Designing a minibinder against a DUF2288 domain-containing protein

The target is a DUF2288 domain-containing protein from Gammaproteobacteria.

Target sequence: MTTEEKPDPRTLLNRETARIGWSELERHFASGAMVTVSHELDLVEVGARFIEDDKKAVAAWLEGGYLRRTGEEEAQRWSAQDATLWCVVVAPWVLVQEPR

Starting binder sequence: QLIRIDYDNADFQSAEGVRRVANRVIYALDQEGGQEAVEYYLDMLRERAEEAASLRRGVLEILRHIMAYYREHPEEADVYREVRRLYLELAR

Backbone model:
């Protein structure tokens, strides 16, 4: 079989989701790169739309409150808790989601 | 809503591949919760383990990583027990 397969972005991101401690994430918040993802969404699906540059999907999620730039209140809470978050990096963005 | 896990393209033969699958299963269990989710994701791993001896060895390693994670989360003891039960079954 000589068929070349190009990986679906979701396949690549499926392999890259990790739990990362706040001490490693803090600089991404400080630089404004951090985006909080609602529990309603799968980080891999969101990351795929960022890779695909699907501006309509991302805008809809932002308008609906499913995504938002991580705020000071969240950052302070996570710092105080020494939190560990689910994380997917799609440069320049760092997508994070609290464990349930 | 069930989290998709790409078992067909995963590398069950490498330590990195095993760890990545384990992370996705943990993520899925964390996001979905409940006995139905546990059964669903563990049944998928069992099916993969039954396909070949080399896949069975990979699944055993995946289950070891999942158990190690849940050992540190005593509030999820039911998940730990179910994963351990499958591990012991496949390790027979």
């Amino acid at each position: 079989m000589t068929t070349e397969e190009k990986p679906d972005p979701r396949t690549l991101l499926n392999r890259e989701t990790a739990r990362i401690g706040w001490s490693e994430l803090e600089r991404h918040f400080a630089s404004g790169a951090m985006v909080t993802v609602s529990h309603e969404l799968d980080l891999v699906e969101v990351g795929a739309r960022f890779i695909e540059d699907d501006k309509k999907a991302v805008a809809a999620w932002l308008e609906g409150g499913y995504l938002r730039r991580t705020g000071e209140e969240e950052a302070q809470r996570w710092s105080a808790q020494d939190a560990t978050l689910w994380c997917v990096v799609v440069a320049p963005w760092v997508l994070v989601q609290e464990p349930r | 809503q069930l989290i998709r896990i790409d078992y067909d393209n995963a590398d069950f033969q490498s330590a990195e591949g095993v760890r990545r699958v384990a992370n996705r299963v943990i993520y899925a269990l964390d996001q979905e919760g409940g006995q139905e989710a546990v059964e669903y994701y563990l049944d998928m791993l069992r099916e993969r383990a039954e396909e070949a001896a080399s896949l069975r060895r990979g699944v055993l390693e995946i289950l070891r990583h999942i158990m190690a994670y849940y050992r540190e989360h005593p509030e999820e003891a039911d998940v730990y027990r179910e994963v351990r039960r499958l591990y012991l079954e496949l390790a027979r």

Every structure and outcome described here came from computational prediction, and no binding was measured.

The first variant carried D30N, in the binder's first helix, and the replacement was expected to hurt. It traded a negative carboxylate for a neutral amide of about the same size. Neither the starting binder nor the variant could be placed reliably on the target, so there were no trustworthy contacts to explain the difference. The starting sequence remained the working design.

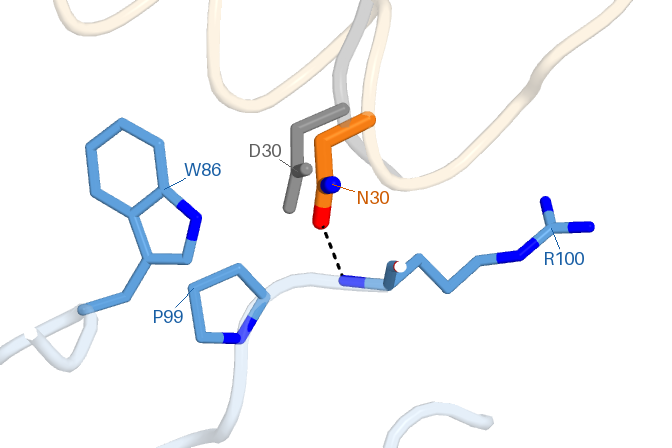
D30N near target W86, P99 and R100, with the old side chain in gray, the new one in orange and the target's residues in blue. The close-ups each come from a single predicted structure, whose polar contacts are dashed; the text goes by what most predictions agree on, which may be fewer bonds.

R20G, in the same helix, was predicted to stabilize the complex and became part of the working design. The binder now took up a defined position, with G20 just grazing target N14 and R15. Glycine has no side chain to offer, so the gain probably came from what was removed: a long, positive arginine could have crowded this helical stretch of the target and repelled its R15.

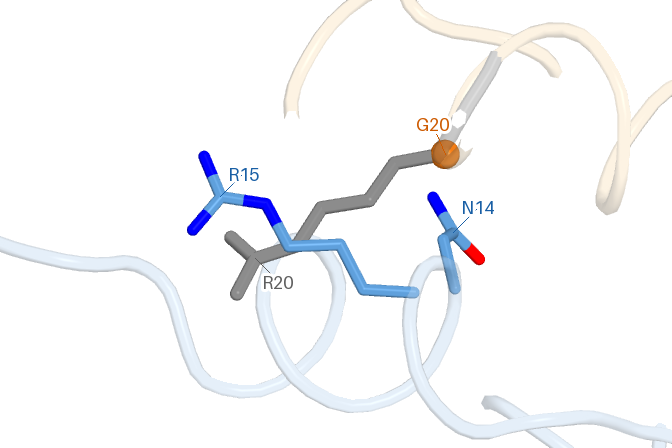
R20G beside target N14 and R15, with the old binder laid onto the new pose.

Y27F, also in the first helix, was expected to reduce affinity sharply. The tyrosine had rested against target L43, W86 and Q97, hydrogen bonding to Q97 and to the backbone of L43. With phenylalanine, the model no longer settled on a binding mode. Since the two residues differ only by a hydroxyl, those hydrogen bonds looked central to holding the binder in place.

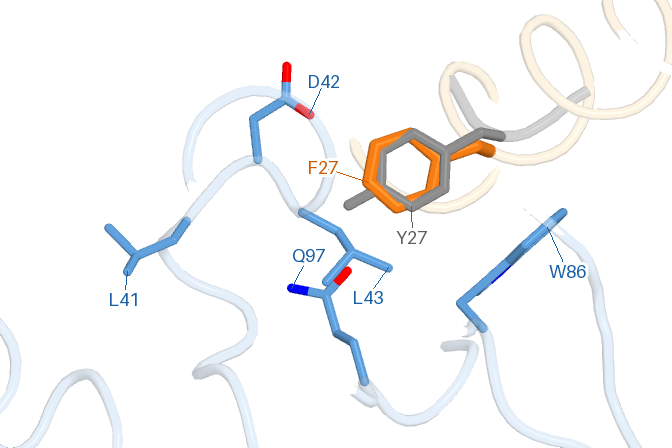
Y27F among target L41, D42, L43, W86 and Q97.

The R24I variant was predicted to destabilize the complex severely. One helical turn before Y27, binder R24 had formed a salt bridge with target D42 while lying against N14 and V44. Isoleucine is short, branched and uncharged, so it could not replace that pairing, which may be why the binder's placement became uncertain.

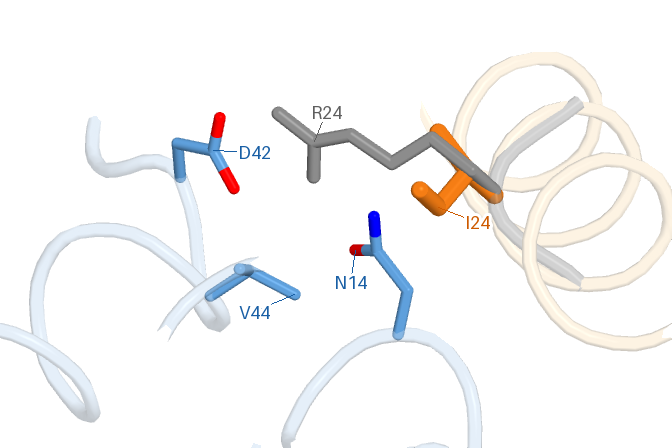
R24I with target N14, D42 and V44, the variant laid onto the earlier design's pose.

Replacing the binder's tyrosine with methionine, Y27M, was expected to hurt badly, and no dependable docking arrangement emerged. Methionine can mold itself to hydrophobic neighbors such as target L43 and W86, but it has neither a flat ring nor a hydrogen bond donor in its side chain. Hydrophobic bulk alone was apparently insufficient.

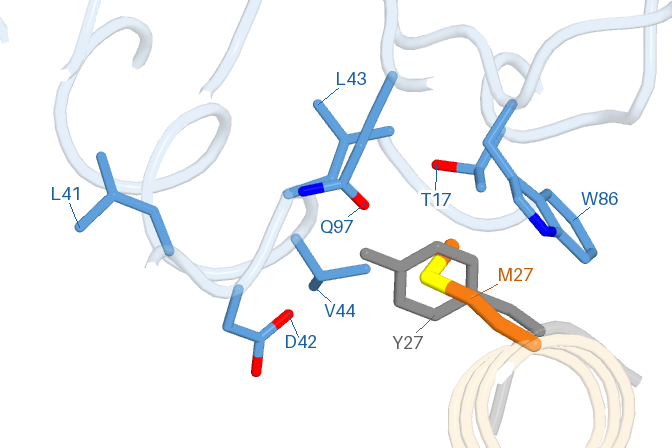
Y27M with the surrounding target residues, including L43, W86 and Q97.

With E16Q, toward the start of the first helix, predicted affinity was essentially unchanged. The binder's glutamate had only brushed target R15, and the glutamine made no lasting contact. The negative charge seemed to contribute little despite the nearby arginine. The working design kept E16.

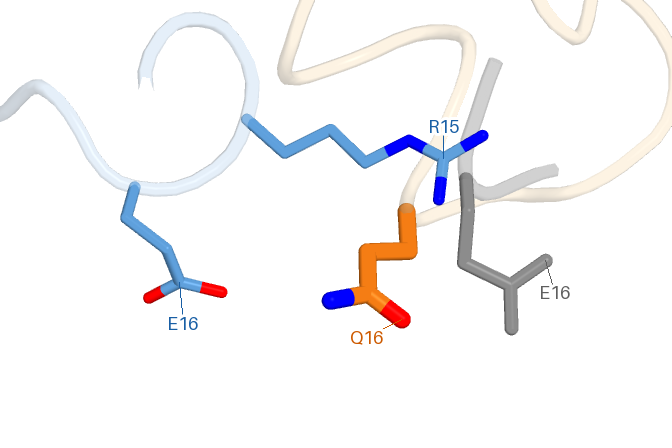
E16Q on the binder, near target R15 and E16.

Y27N in the binder was predicted to destabilize the complex strongly, and it left the binding mode unresolved. Asparagine can form hydrogen bonds, but it is much shorter than tyrosine. It probably could neither reach the target's L43 backbone and Q97 nor cover the face of W86.

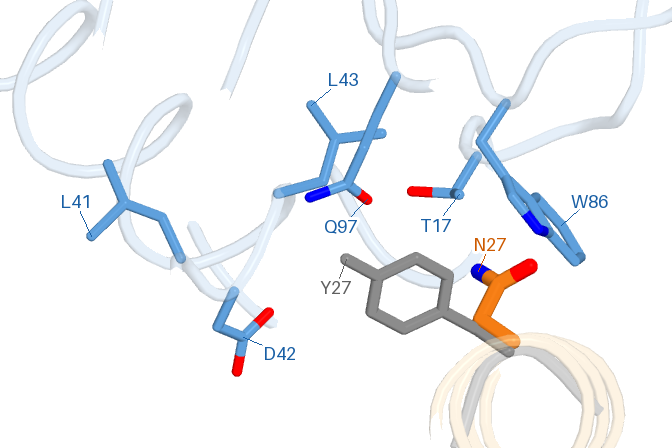
Y27N near target L43, W86 and Q97, the variant laid onto the earlier design's pose.

Histidine at the same position, Y27H, was expected to reduce affinity, though less drastically than the earlier replacements there. The binder again lacked a reliable placement. Histidine combines an aromatic ring with hydrogen bonding ability, which might explain the milder penalty, but its reach is shorter. Together these variants suggested that the site needed both a ring and a polar tip at tyrosine's distance from the backbone.

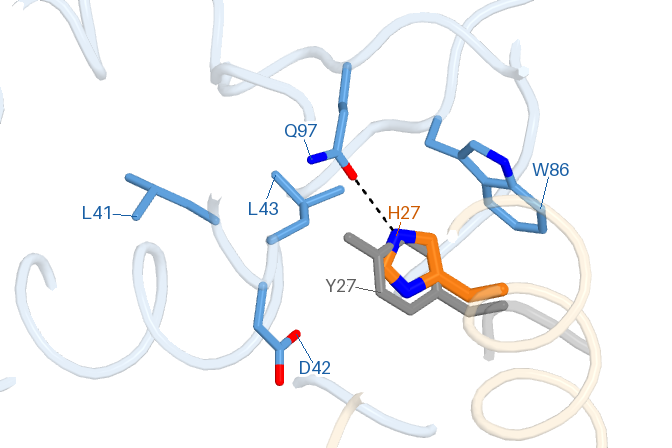
Y27H among target L41, D42, L43, W86 and Q97.

R24E, a charge reversal on the binder, was expected to hurt a great deal. It put a carboxylate where arginine had paired with target D42, and the model lost its defined binding mode. Repulsion may have contributed, but neutral isoleucine had also fared very poorly, so losing the long, positive side chain was the simpler explanation for both.

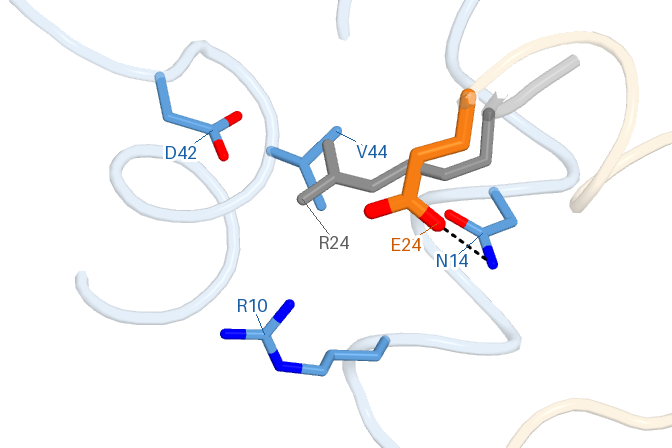
R24E near target R10, N14, D42 and V44.

Q31R, at the far end of the first helix, was expected to enhance affinity. The glutamine had lain against target R100 and hydrogen bonded to it through the binder's backbone. Arginine reached the target loop carrying H39, touching that residue and hydrogen bonding to its backbone. A long side chain rich in donors suits an exposed backbone carbonyl, and this new attachment plausibly accounted for the gain. R31 joined the working design.

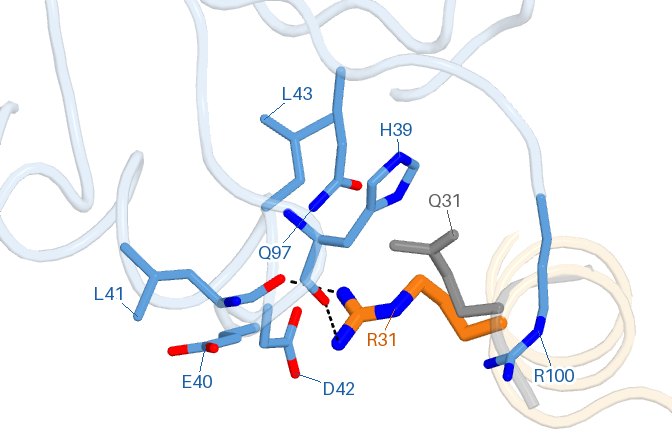
Q31R with nearby target residues, including H39, Q97 and R100.

In the binder loop just after that helix, G33Q was expected to help. Glycine had made no persistent contact, whereas glutamine lay against target R100, the last residue of that chain. The added side chain likely extended the interface a little without bringing another positive charge near the arginine. This replacement was carried forward too.

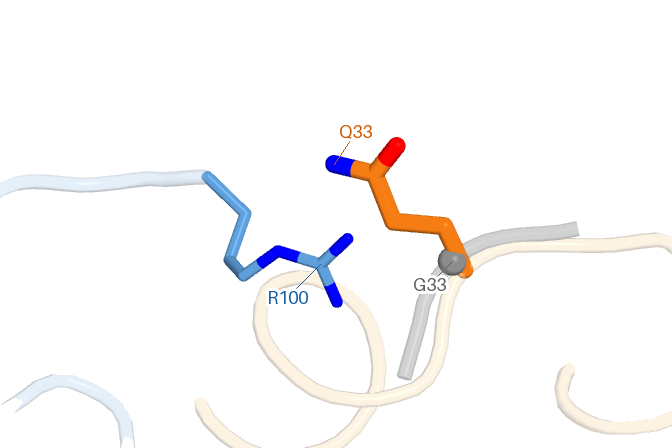
G33Q next to target R100.

Y69Q, in the binder's third helix, was predicted to stabilize the complex. The tyrosine had touched and hydrogen bonded to target R19, while glutamine made only glancing contact with it. Elsewhere, the binder's own R19 gained a hydrogen bond to the backbone of target R15 and a salt bridge with target E16. Removing the bulky ring may have let the first helix seat better, making the benefit indirect. The working design took on Q69.

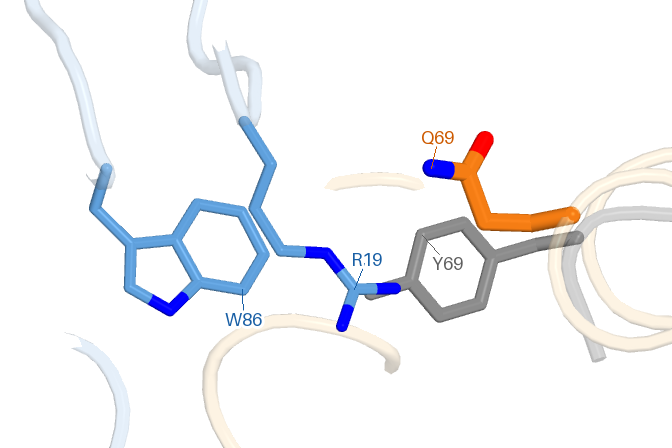
Y69Q near target R19 and W86.

The variant N9D, in a loop near the binder's N terminus, was expected to reduce affinity and was set aside. Neither asparagine nor aspartate kept up any contact with the target, so the interface did not explain this result. An effect of the added charge on the binder's own loop was possible but unproven.

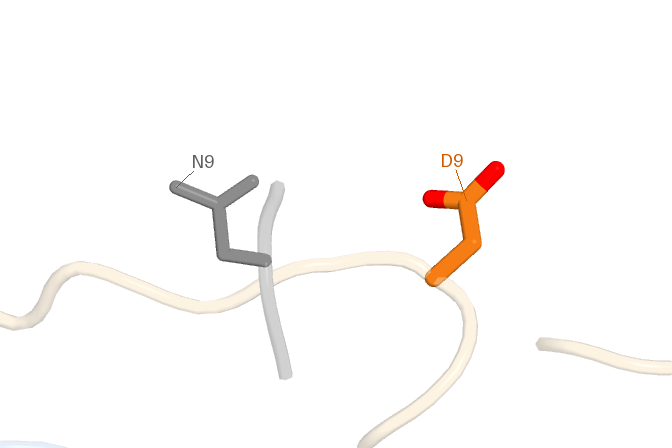
N9D with the old binder laid onto the new pose and no target residue close enough to be drawn.

D30V was predicted to destabilize the complex heavily. In the working design as it then stood, binder D30 sat against target W86 and P99 and hydrogen bonded to W86 and the backbone of R100. Valine offers no side-chain hydrogen bonds, and its branched shape is less favorable in a helix. Either could have contributed to the model's failure to position this variant reliably.

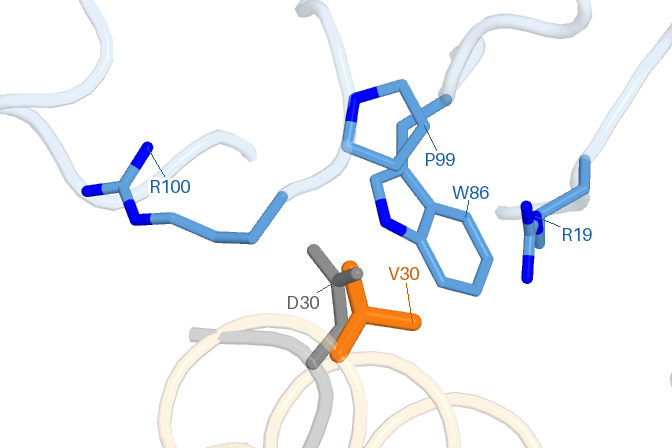
D30V with target R19, W86, P99 and R100.

G17E, early in the binder's first helix, was expected to hurt severely. The glycine had made only fleeting contact with target R15, and with glutamate the binding mode became uncertain. An acid beside an arginine might look attractive, but there may have been too little room for it where the two helices approached each other.

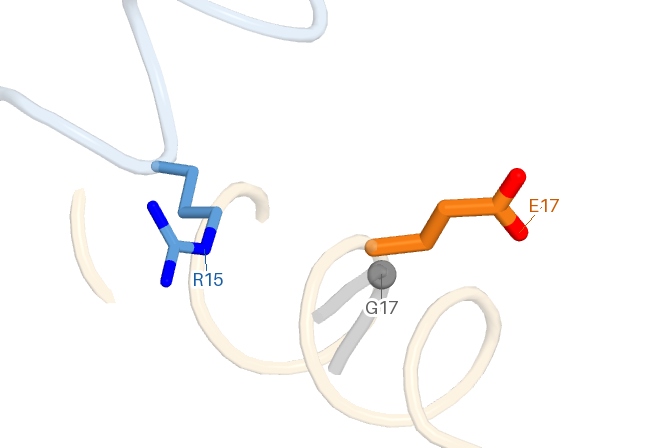
G17E beside target R15.

At the neighboring binder position, E16N was expected to cause a large drop in affinity. By this stage the glutamate lay against target R15, and the asparagine variant could not be docked with any certainty. Charge loss alone was a weak explanation, since glutamine had been tolerated in an earlier working design. Asparagine's poorer fit to helices could have mattered, although the contacts did not settle the question.

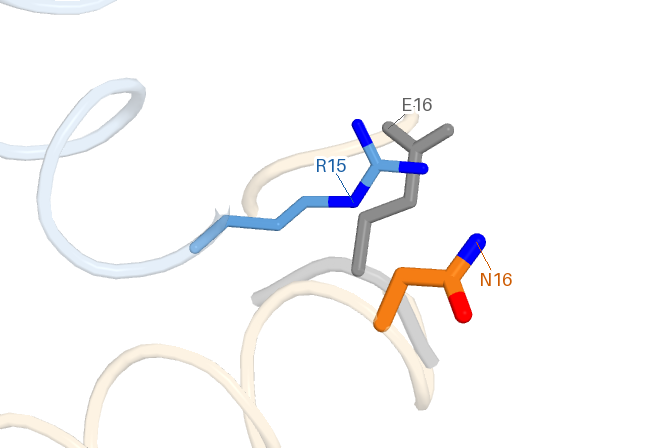
E16N beside target R15.

One variant combined E16A, D30N, A52G and I62V, and together they were expected to enhance affinity. In the binder's first helix, A16 still lay against target R15. N30 preserved the aspartate's contacts with target W86 and P99 and its hydrogen bonds to W86 and the R100 backbone, while also resting against R100. Binder positions 52, in a loop, and 62, in the third helix, had no sustained target contact before or after, and binder Q33 lost a hydrogen bond to the backbone of target R100.

All four replacements entered the working design, but none could be credited individually. D30N alone had been predicted to hurt the starting binder, so its effect either depended on the surrounding sequence or was outweighed here by the other changes.

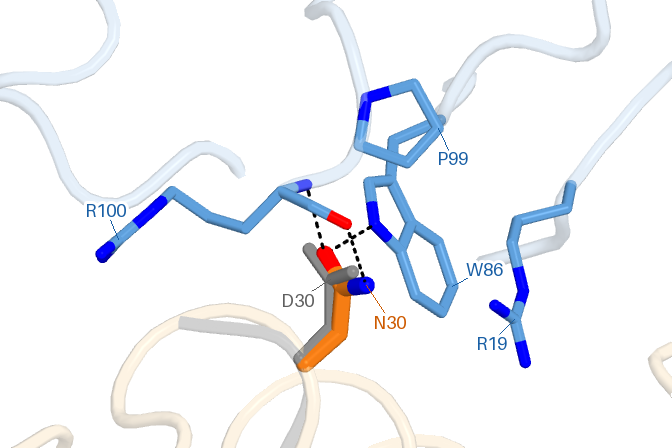
D30N in the combined variant, with target R19, W86, P99 and R100.

I26F, in the binder's first helix, was predicted to destabilize the complex substantially. Isoleucine had rested against target W86, and phenylalanine touched both W86 and target R19. However, binder R19 lost its hydrogen bond to the backbone of target R15, and binder N30 no longer lay against target R100. With losses on both sides of the replacement, the larger ring appeared to have shifted the helix. The working design retained I26.

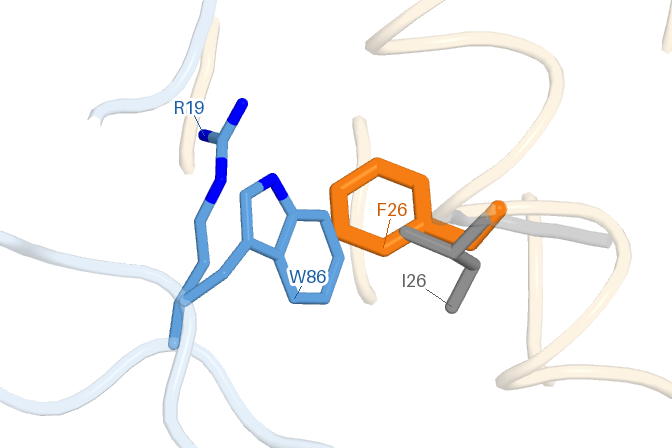
I26F against target R19 and W86.

The best design overall therefore carried E16A, R20G, D30N, Q31R, G33Q, A52G, I62V and Y69Q. It was predicted to form a far more favorable complex than the starting binder, with a well-defined interface.

Final binder sequence: QLIRIDYDNADFQSAAGVRGVANRVIYALNREQGQEAVEYYLDMLRERAEEGASLRRGVLEVLRHIMAQYREHPEEADVYREVRRLYLELAR

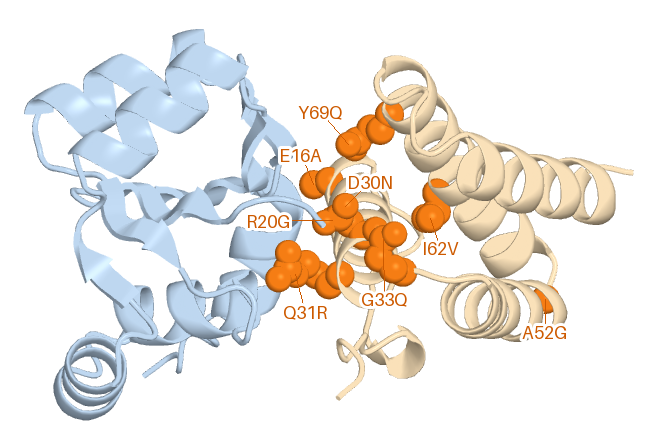
The whole final complex, with the target in pale blue, the binder in pale orange and side chains that differ from the start as orange spheres.

The predictions favored a binder that presented its first helix to this target, anchored by Y27 and R24. Position 27 needed tyrosine, with its ring against target L43 and W86 and its hydroxyl available to Q97 and the L43 backbone. Position 24 favored arginine, paired with target D42. Around target W86, the preferred binder residues were a compact hydrophobic one at 26 and a small hydrogen bonding one at 30, either aspartate or asparagine.

At one end of the helix, binder R31 reached the backbone of target H39 and E98, and binder Q33 lay against target R100. At the other, the predictions favored glycine at binder positions 17 and 20 and accepted alanine at 16, while binder R19 and N23 hydrogen bonded to the target's backbone around R15. N23 was never varied, nor were the supporting binder residues I3, against target D42, and H73 and E76, against target R19, so their importance remained untested.

The predictions argued against replacing binder Y27 or R24, putting valine at 30, or introducing asparagine at 16 or aspartate at 9. They also disfavored extra bulk at 17, 20, 26 and 69, where smaller side chains seemed to leave room for the main helix to lie close and make its hydrogen bonds.